Researcher: One phenylalanine in a helix of our target, a nucleotidyltransferase domain-containing protein from Bacteroidota, lies against several loops of the starting nanobody.

The target sequence is: MITPDLQNQITLAIKALEPEKIILFGSHAYGHTQQDSDIDLLVIKNIPPEKVKEYRLLVRKKLWEKFKGQGKGFDILVDSSDRIKERISLGDLFYDEIIKKGKVIYA

The starting nanobody is: EVQLVESGGGLVQAGESLRLSCAASGSTFRPRLAGWYRQPPGKQREGVAAITSSGSPRYAESVKGRFAISKANAKNTVYLQMNSLRPEDTAVYYCKVLQRSIFYWGQGTQVTVSS

The predicted pose of the binder on its target:
Amino acid sequence: MITPDLQNQITLAIKALEPEKIILFGSHAYGHTQQDSDIDLLVIKNIPPEKVKEYRLLVRKKLWEKFKGQGKGFDILVDSSDRIKERISLGDLFYDEIIKKGKVIYA
Amino acid sequence: EVQLVESGGGLVQAGESLRLSCAASGSTFRPRLAGWYRQPPGKQREGVAAITSSGSPRYAESVKGRFAISKANAKNTVYLQMNSLRPEDTAVYYCKVLQRSIFYWGQGTQVTVSS
């Protein structure tokens, strides 16, 4: 579970890239955080699939610039809201869990 | 870079069991998410089973009670135990993992269940 201050720093770092929504998932969202677990983020951005890789790299760069030297690691998923809904309708268990159990930290 | 190799597929009779393996080669295998998907003939790929970083397994309703997903971190391997197989389980089965913000897919292994 992350502190409100860390949550705010994460959202401010990514906000300039104009995401639609940021969802925290994994151990930090589900209450099983032990020590230096990586922070898992789903960043929803309504862009074509071919632009997702570049956008994810920009998000990772913003987080690295903000948190370098602080021992924080991030796993970043990027997808559009439409593709997430489509994958859930086809039985995607990863996205289904993230949407049902994840913590929205920016919307 | 991670390469995933599925194995354990084949042709079996209804009611029999198979165990699929997904072995990671190369770097250390510590996926945040790991799971199995399948693509039945003429249909879209669908989720079968998944383990999240919290370790809780999840299953598609059609396989609950018959399939079990597990991982062996010391062997860099994710398994899918498939019991009481049915012809409807016929599909190409794919391993999918999330590591370092990248989804990796295996190339798939064919499972064919005859009546």

Modeller: That is target F94, numbering each chain sequentially rather than by an antibody scheme. Nearby are a strand carrying D75 to L77 and the acidic residues D38, D40, D92 and E97. All structures and effects on binding here are computed, with no assay behind them.

Researcher: Is S101→V, in the binder's CDR3, expected to enhance or reduce affinity?

Modeller: It is expected to reduce it. The serine hydrogen-bonds with target R60, D75 and I76, whereas the valine variant has no reliable placement. A branched side chain may crowd that strand.

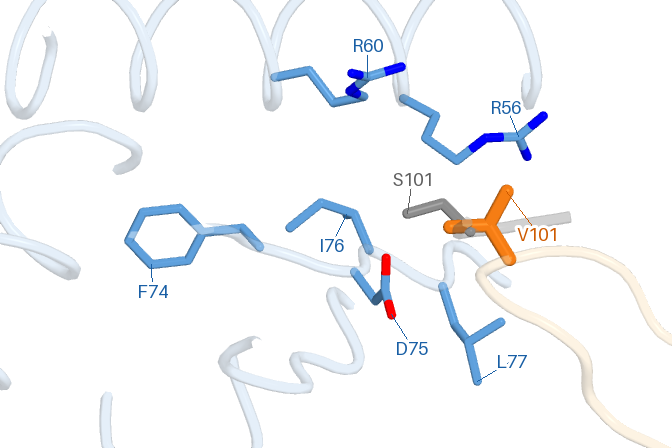
S101→V near target R60, D75 and I76, with the old side chain gray, the new one orange and target residues blue. Throughout, dashed lines are the polar contacts of just the one model drawn; the text follows the consensus of the predictions, so the two can differ.

Researcher: Would S54→E in CDR2 raise or lower binding?

Modeller: Raise it, most likely, so this variant becomes the parent, the best design so far and the base for further replacements. Serine grazes target H32 and glutamate grazes S27, which explains little. The gain may be indirect: binder Y37 adds a hydrogen bond to the target's F94 backbone, while binder L98 and F103 reach target F94 and Y95, respectively.

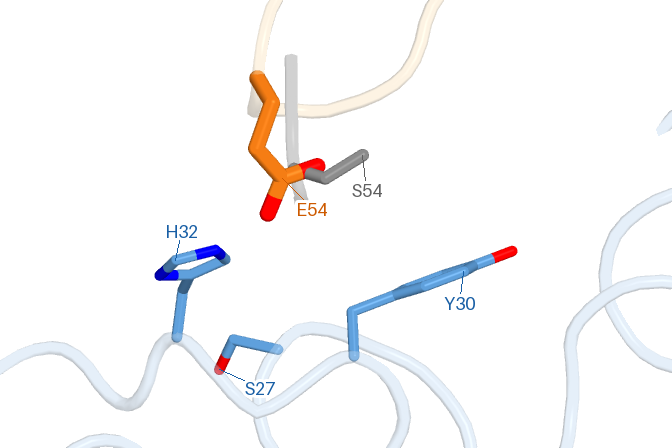
S54→E near target S27, Y30 and H32.

Researcher: Could F103→G in CDR3 weaken the interaction?

Modeller: Yes, it likely weakens it greatly. The parent's ring rests against target L77, F94 and Y95. Glycine has nothing to cover that hydrophobic patch with, which may be why no dependable complex emerges.

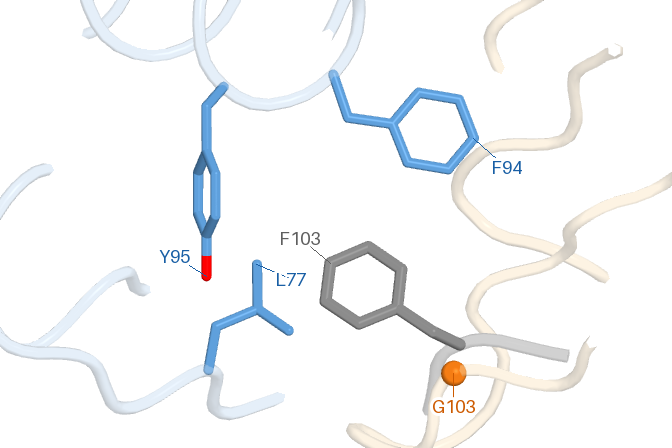
F103→G near target L77, F94 and Y95.

Researcher: What is expected of L98→Y, also in CDR3?

Modeller: Reduced affinity. Leucine contacts target F25 and F94; tyrosine keeps F25 but trades F94 for L77. Binder Y37 also loses hydrogen bonds to target D92 and F94, and binder F103 leaves Y95. The larger ring seems to shift its neighbours.

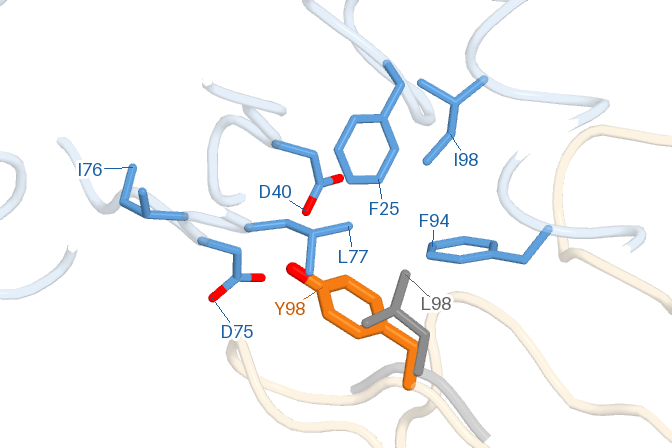
L98→Y near target F25, L77 and F94.

Researcher: Which way would R100→G in CDR3 move binding?

Modeller: Sharply down, most likely. The arginine only brushes target D38 and D75, yet the glycine variant cannot be placed with confidence. Such light contacts hardly explain this, though attraction to the acids or loop shape could matter.

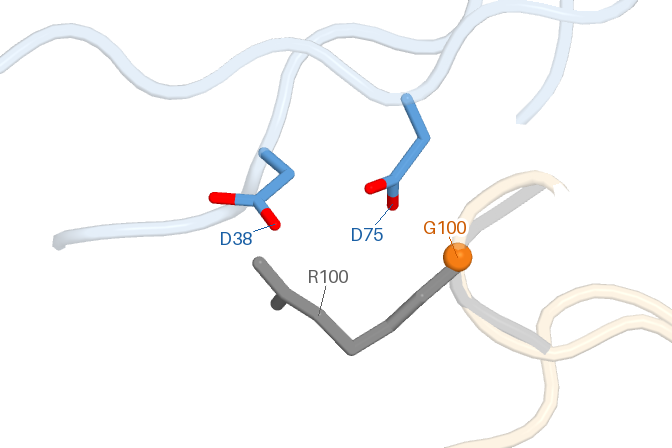
R100→G near target D38 and D75.

Researcher: Might V97→Y, at the base of CDR3, loosen the complex?

Modeller: Yes, the predicted loss is large. Valine scarcely meets target F94, and tyrosine leaves the binding position uncertain. The contacts give no clear cause; perhaps the ring distorts the loop.

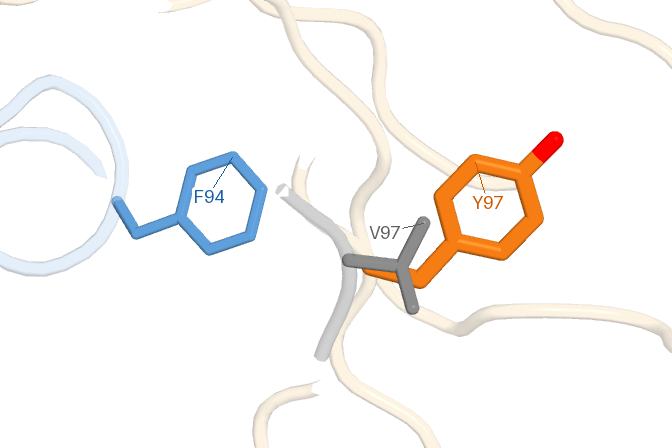
V97→Y near target F94.

Researcher: Should R58→Y in CDR2 enhance affinity or reduce it?

Modeller: It should reduce it greatly. Arginine forms salt bridges with target D96 and E97, despite the nearby positive charges of target K100 and K101. Neutral tyrosine yields no trustworthy complex, suggesting that those bridges help anchor CDR2.

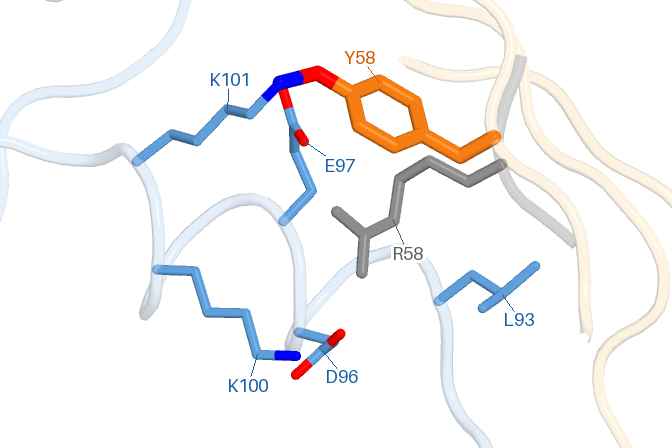
R58→Y near target D96, E97, K100 and K101.

Researcher: Relative to the parent, would S101→T raise or lower binding?

Modeller: Lower it a great deal, most likely. Serine sits against target I76 and hydrogen-bonds to its backbone. Threonine keeps a hydroxyl but still finds no convincing fit, so its extra methyl may be too much for the space.

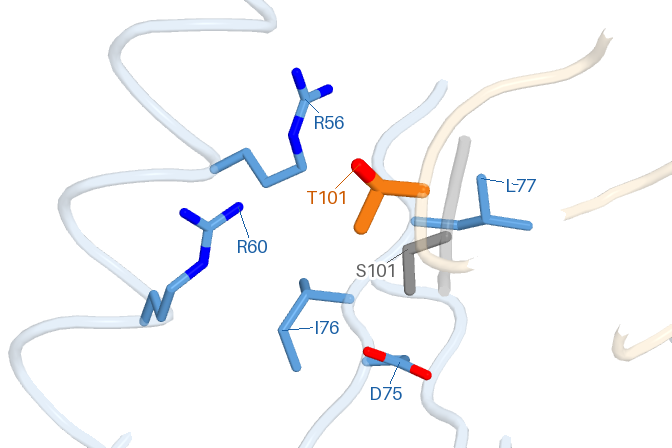
S101→T near target D75, I76 and L77.

Researcher: Could S56→R in CDR2 weaken the interaction?

Modeller: Unlikely; it should strengthen it, and this variant becomes the parent. Serine has no lasting target contact, while the long, positive arginine reaches a salt bridge with target E97. That plausibly outweighs binder F103 losing touch with target Y95.

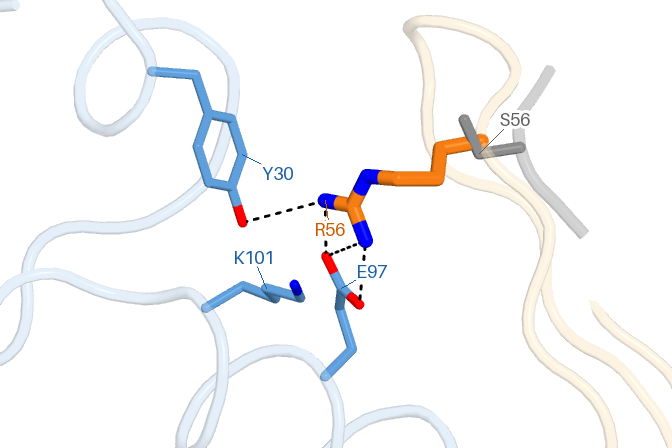
S56→R near target Y30, E97 and K101.

Researcher: Is I102→D in CDR3 expected to help or hurt affinity?

Modeller: It is expected to hurt. Isoleucine has no consistent partner, whereas aspartate forms a salt bridge with the target's own R56. Binder S101 also reaches that arginine, and binder F103 regains target Y95. These gains don't explain the loss, although nearby target acids might repel the new charge.

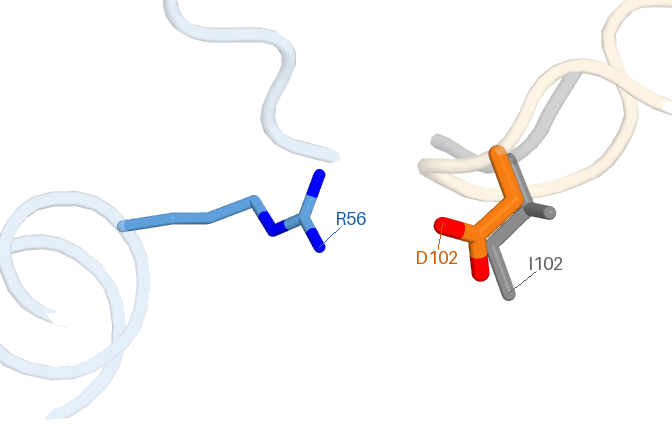
I102→D near target R56.

Researcher: Would binding rise or fall with R100→Q?

Modeller: Fall, most likely. Arginine lies against target D75, which glutamine only skims. Binder R32 gains a salt bridge to D75 and binder Y37 a hydrogen bond to the target's L93 backbone, apparently without compensating. Together with the glycine variant, this suggests a preference for a long, positive side chain.

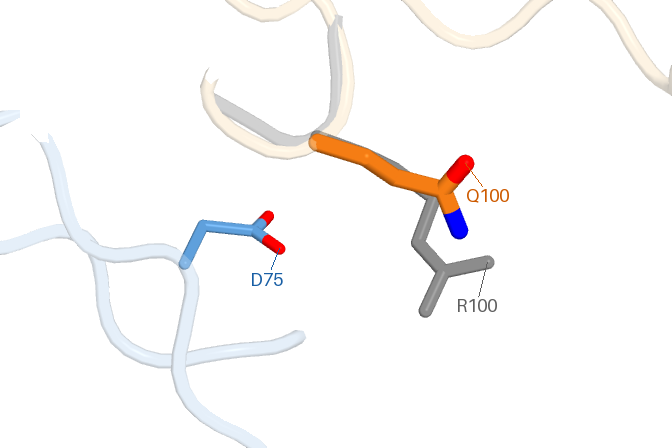
R100→Q near target D75.

Researcher: Could E54→T weaken the interaction?

Modeller: Yes, it likely weakens it severely. Glutamate lightly touches target G26 and S27, while threonine settles against Y30. Binder R32, R58 and S101 gain polar contacts, but binder L33 leaves target I98 and binder Y37 leaves D92. Position 54 may influence how the whole nanobody sits.

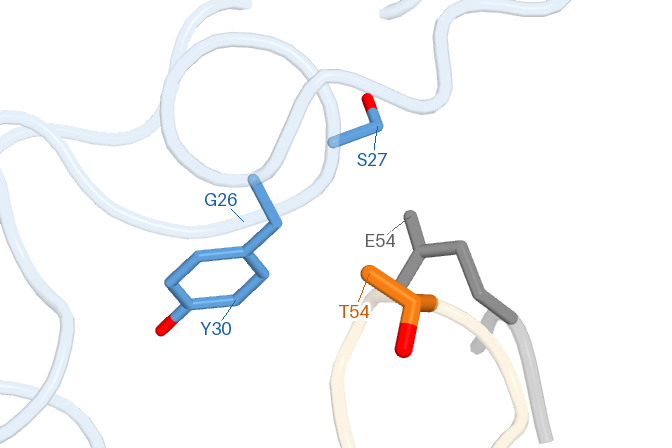
E54→T near target G26, S27 and Y30.

Researcher: What effect on affinity is expected from S101→Y?

Modeller: A reduction. Serine's contacts with target D75 and I76, including the hydrogen bond to I76, give way to a ring lying against target R56. Binder R32 picks up a salt bridge to D75, but tyrosine seems too large to stay close to the strand.

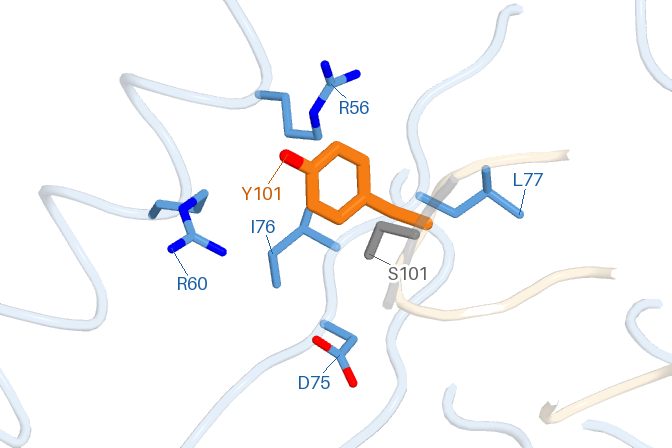
S101→Y near target R56, D75 and I76.

Researcher: Would L33→D in CDR1 raise or lower binding?

Modeller: Lower it substantially, most likely. Leucine spans target F94, E97 and I98; aspartate keeps only F94. Binder Y37 also loses contacts with target D92 and F94, though binder R32 gains a bridge to D75. An acid probably suits neither this hydrophobic surface nor the neighbouring E97.

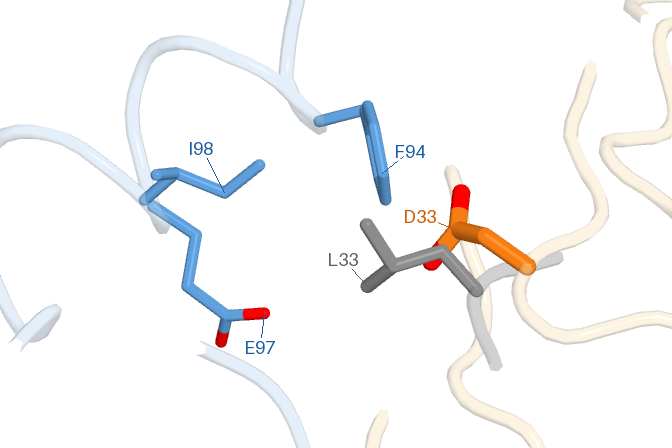
L33→D near target F94, E97 and I98.

Researcher: Might R32→H, next door in CDR1, weaken the interaction?

Modeller: Yes, it likely does. Arginine touches target F25 and forms a salt bridge with D40, while the shorter, mostly neutral histidine rests on G26. Binder L33 and T52 also lose target I98 and E97, respectively. Both reach and charge appear useful here.

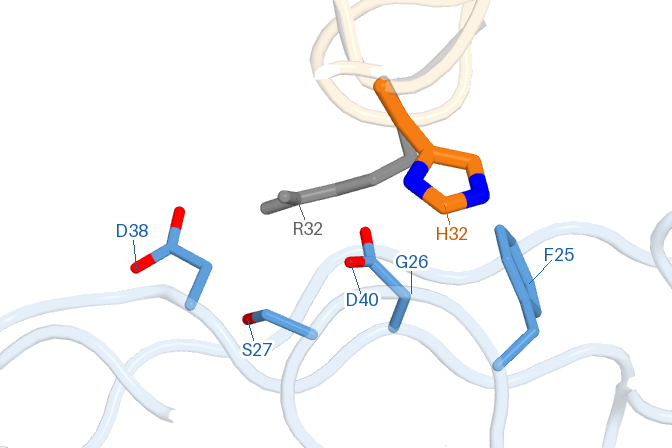
R32→H near target F25, G26 and D40.

Researcher: Is S101→K expected to enhance or reduce affinity?

Modeller: It is expected to reduce it heavily. Serine fits against target D75 and I76, but the lysine variant has no credible placement. Its length may again cause crowding, and target R56 and R60 could repel its charge.

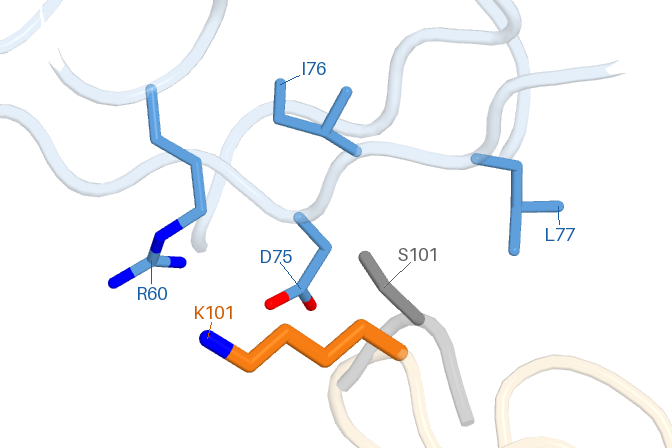
S101→K near target R60, D75 and I76.

Researcher: Which way would the binder's R56→F move binding?

Modeller: Down, most likely. The salt bridge with target E97 disappears, and phenylalanine merely grazes target H32. This suggests that arginine's advantage over serine comes from charge rather than bulk.

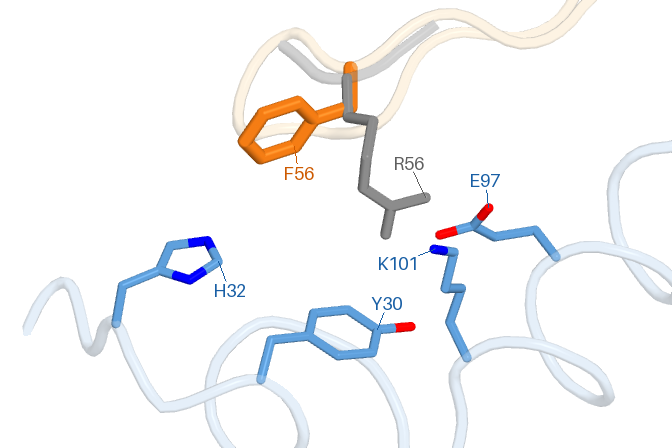
Binder R56→F near target H32 and E97.

Researcher: Could S101→G weaken the interaction?

Modeller: Unlikely; it should strengthen it, making this variant the parent. Serine's hydrogen bond to target I76 goes, and glycine only brushes target R56, D75, I76 and L77. However, binder I102 now rests against target R56, and binder F103 regains Y95. Removing the side chain may let the loop settle better, consistent with the predicted losses for every larger replacement.

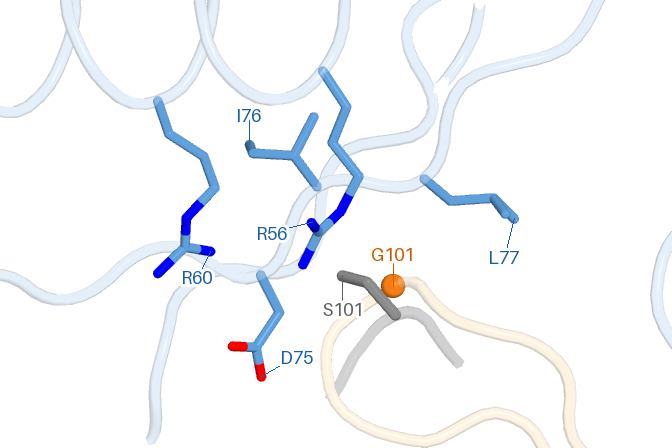
S101→G near target R56, D75, I76 and L77.

Researcher: Is V97→F expected to enhance or reduce affinity?

Modeller: It is expected to reduce it. Both side chains hardly reach target F94. Binder E54 gains a hydrogen bond to the target's S27 backbone, but binder Y37 loses its bond to F94 and binder I102 leaves target R56. As with tyrosine, a ring here may disturb the loop.

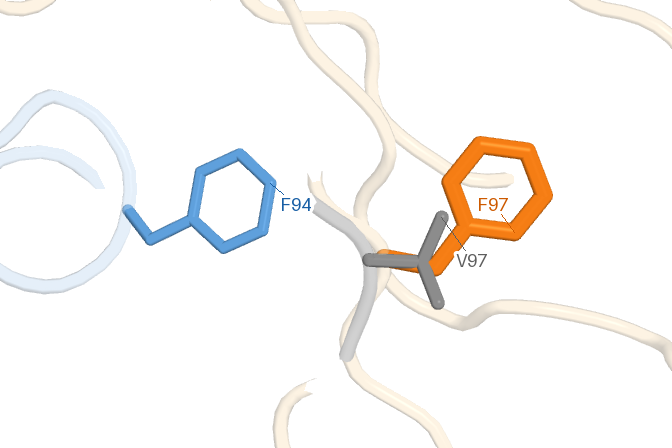
V97→F near target F94.

Researcher: Which design comes out best overall?

Modeller: The one carrying S54→E, S56→R and S101→G. It is predicted to bind far better than the start, with a confidently modelled interface.

Its sequence is: EVQLVESGGGLVQAGESLRLSCAASGSTFRPRLAGWYRQPPGKQREGVAAITSEGRPRYAESVKGRFAISKANAKNTVYLQMNSLRPEDTAVYYCKVLQRGIFYWGQGTQVTVSS

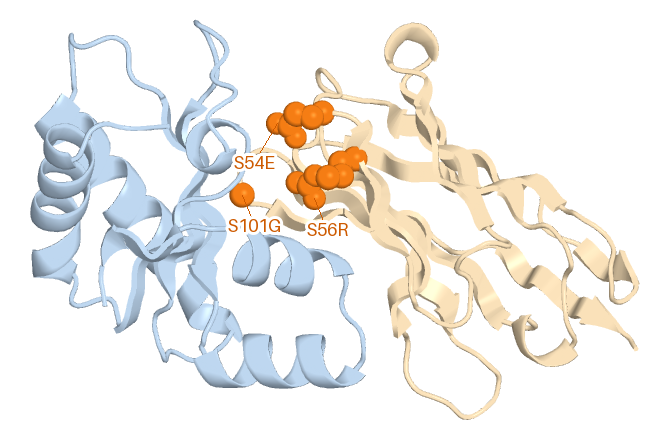
The final complex, with the target pale blue, the binder pale orange and the side chains that differ from the start as orange spheres.

Researcher: What does this target want from a binder?

Modeller: The predictions favor a hydrophobic centre ringed by positive charges. Binder L33, L98 and F103 cover target F94 and the surrounding F25, L77, Y95 and I98, with leucines preferred at 33 and 98 and a ring at 103. Binder R32 pairs with target D40, R100 with D38, and R56 and R58 with E97. Binder Y37 and K96 engage target D92 and F94, though neither is varied here.

They also favor glycine at binder position 101, a compact valine at 97 and, for less clear reasons, glutamate at 54. They disfavor side chains larger than serine at 101, aromatic rings at 97 or 98, aspartate at 33 or 102, and giving up any of those interface arginines.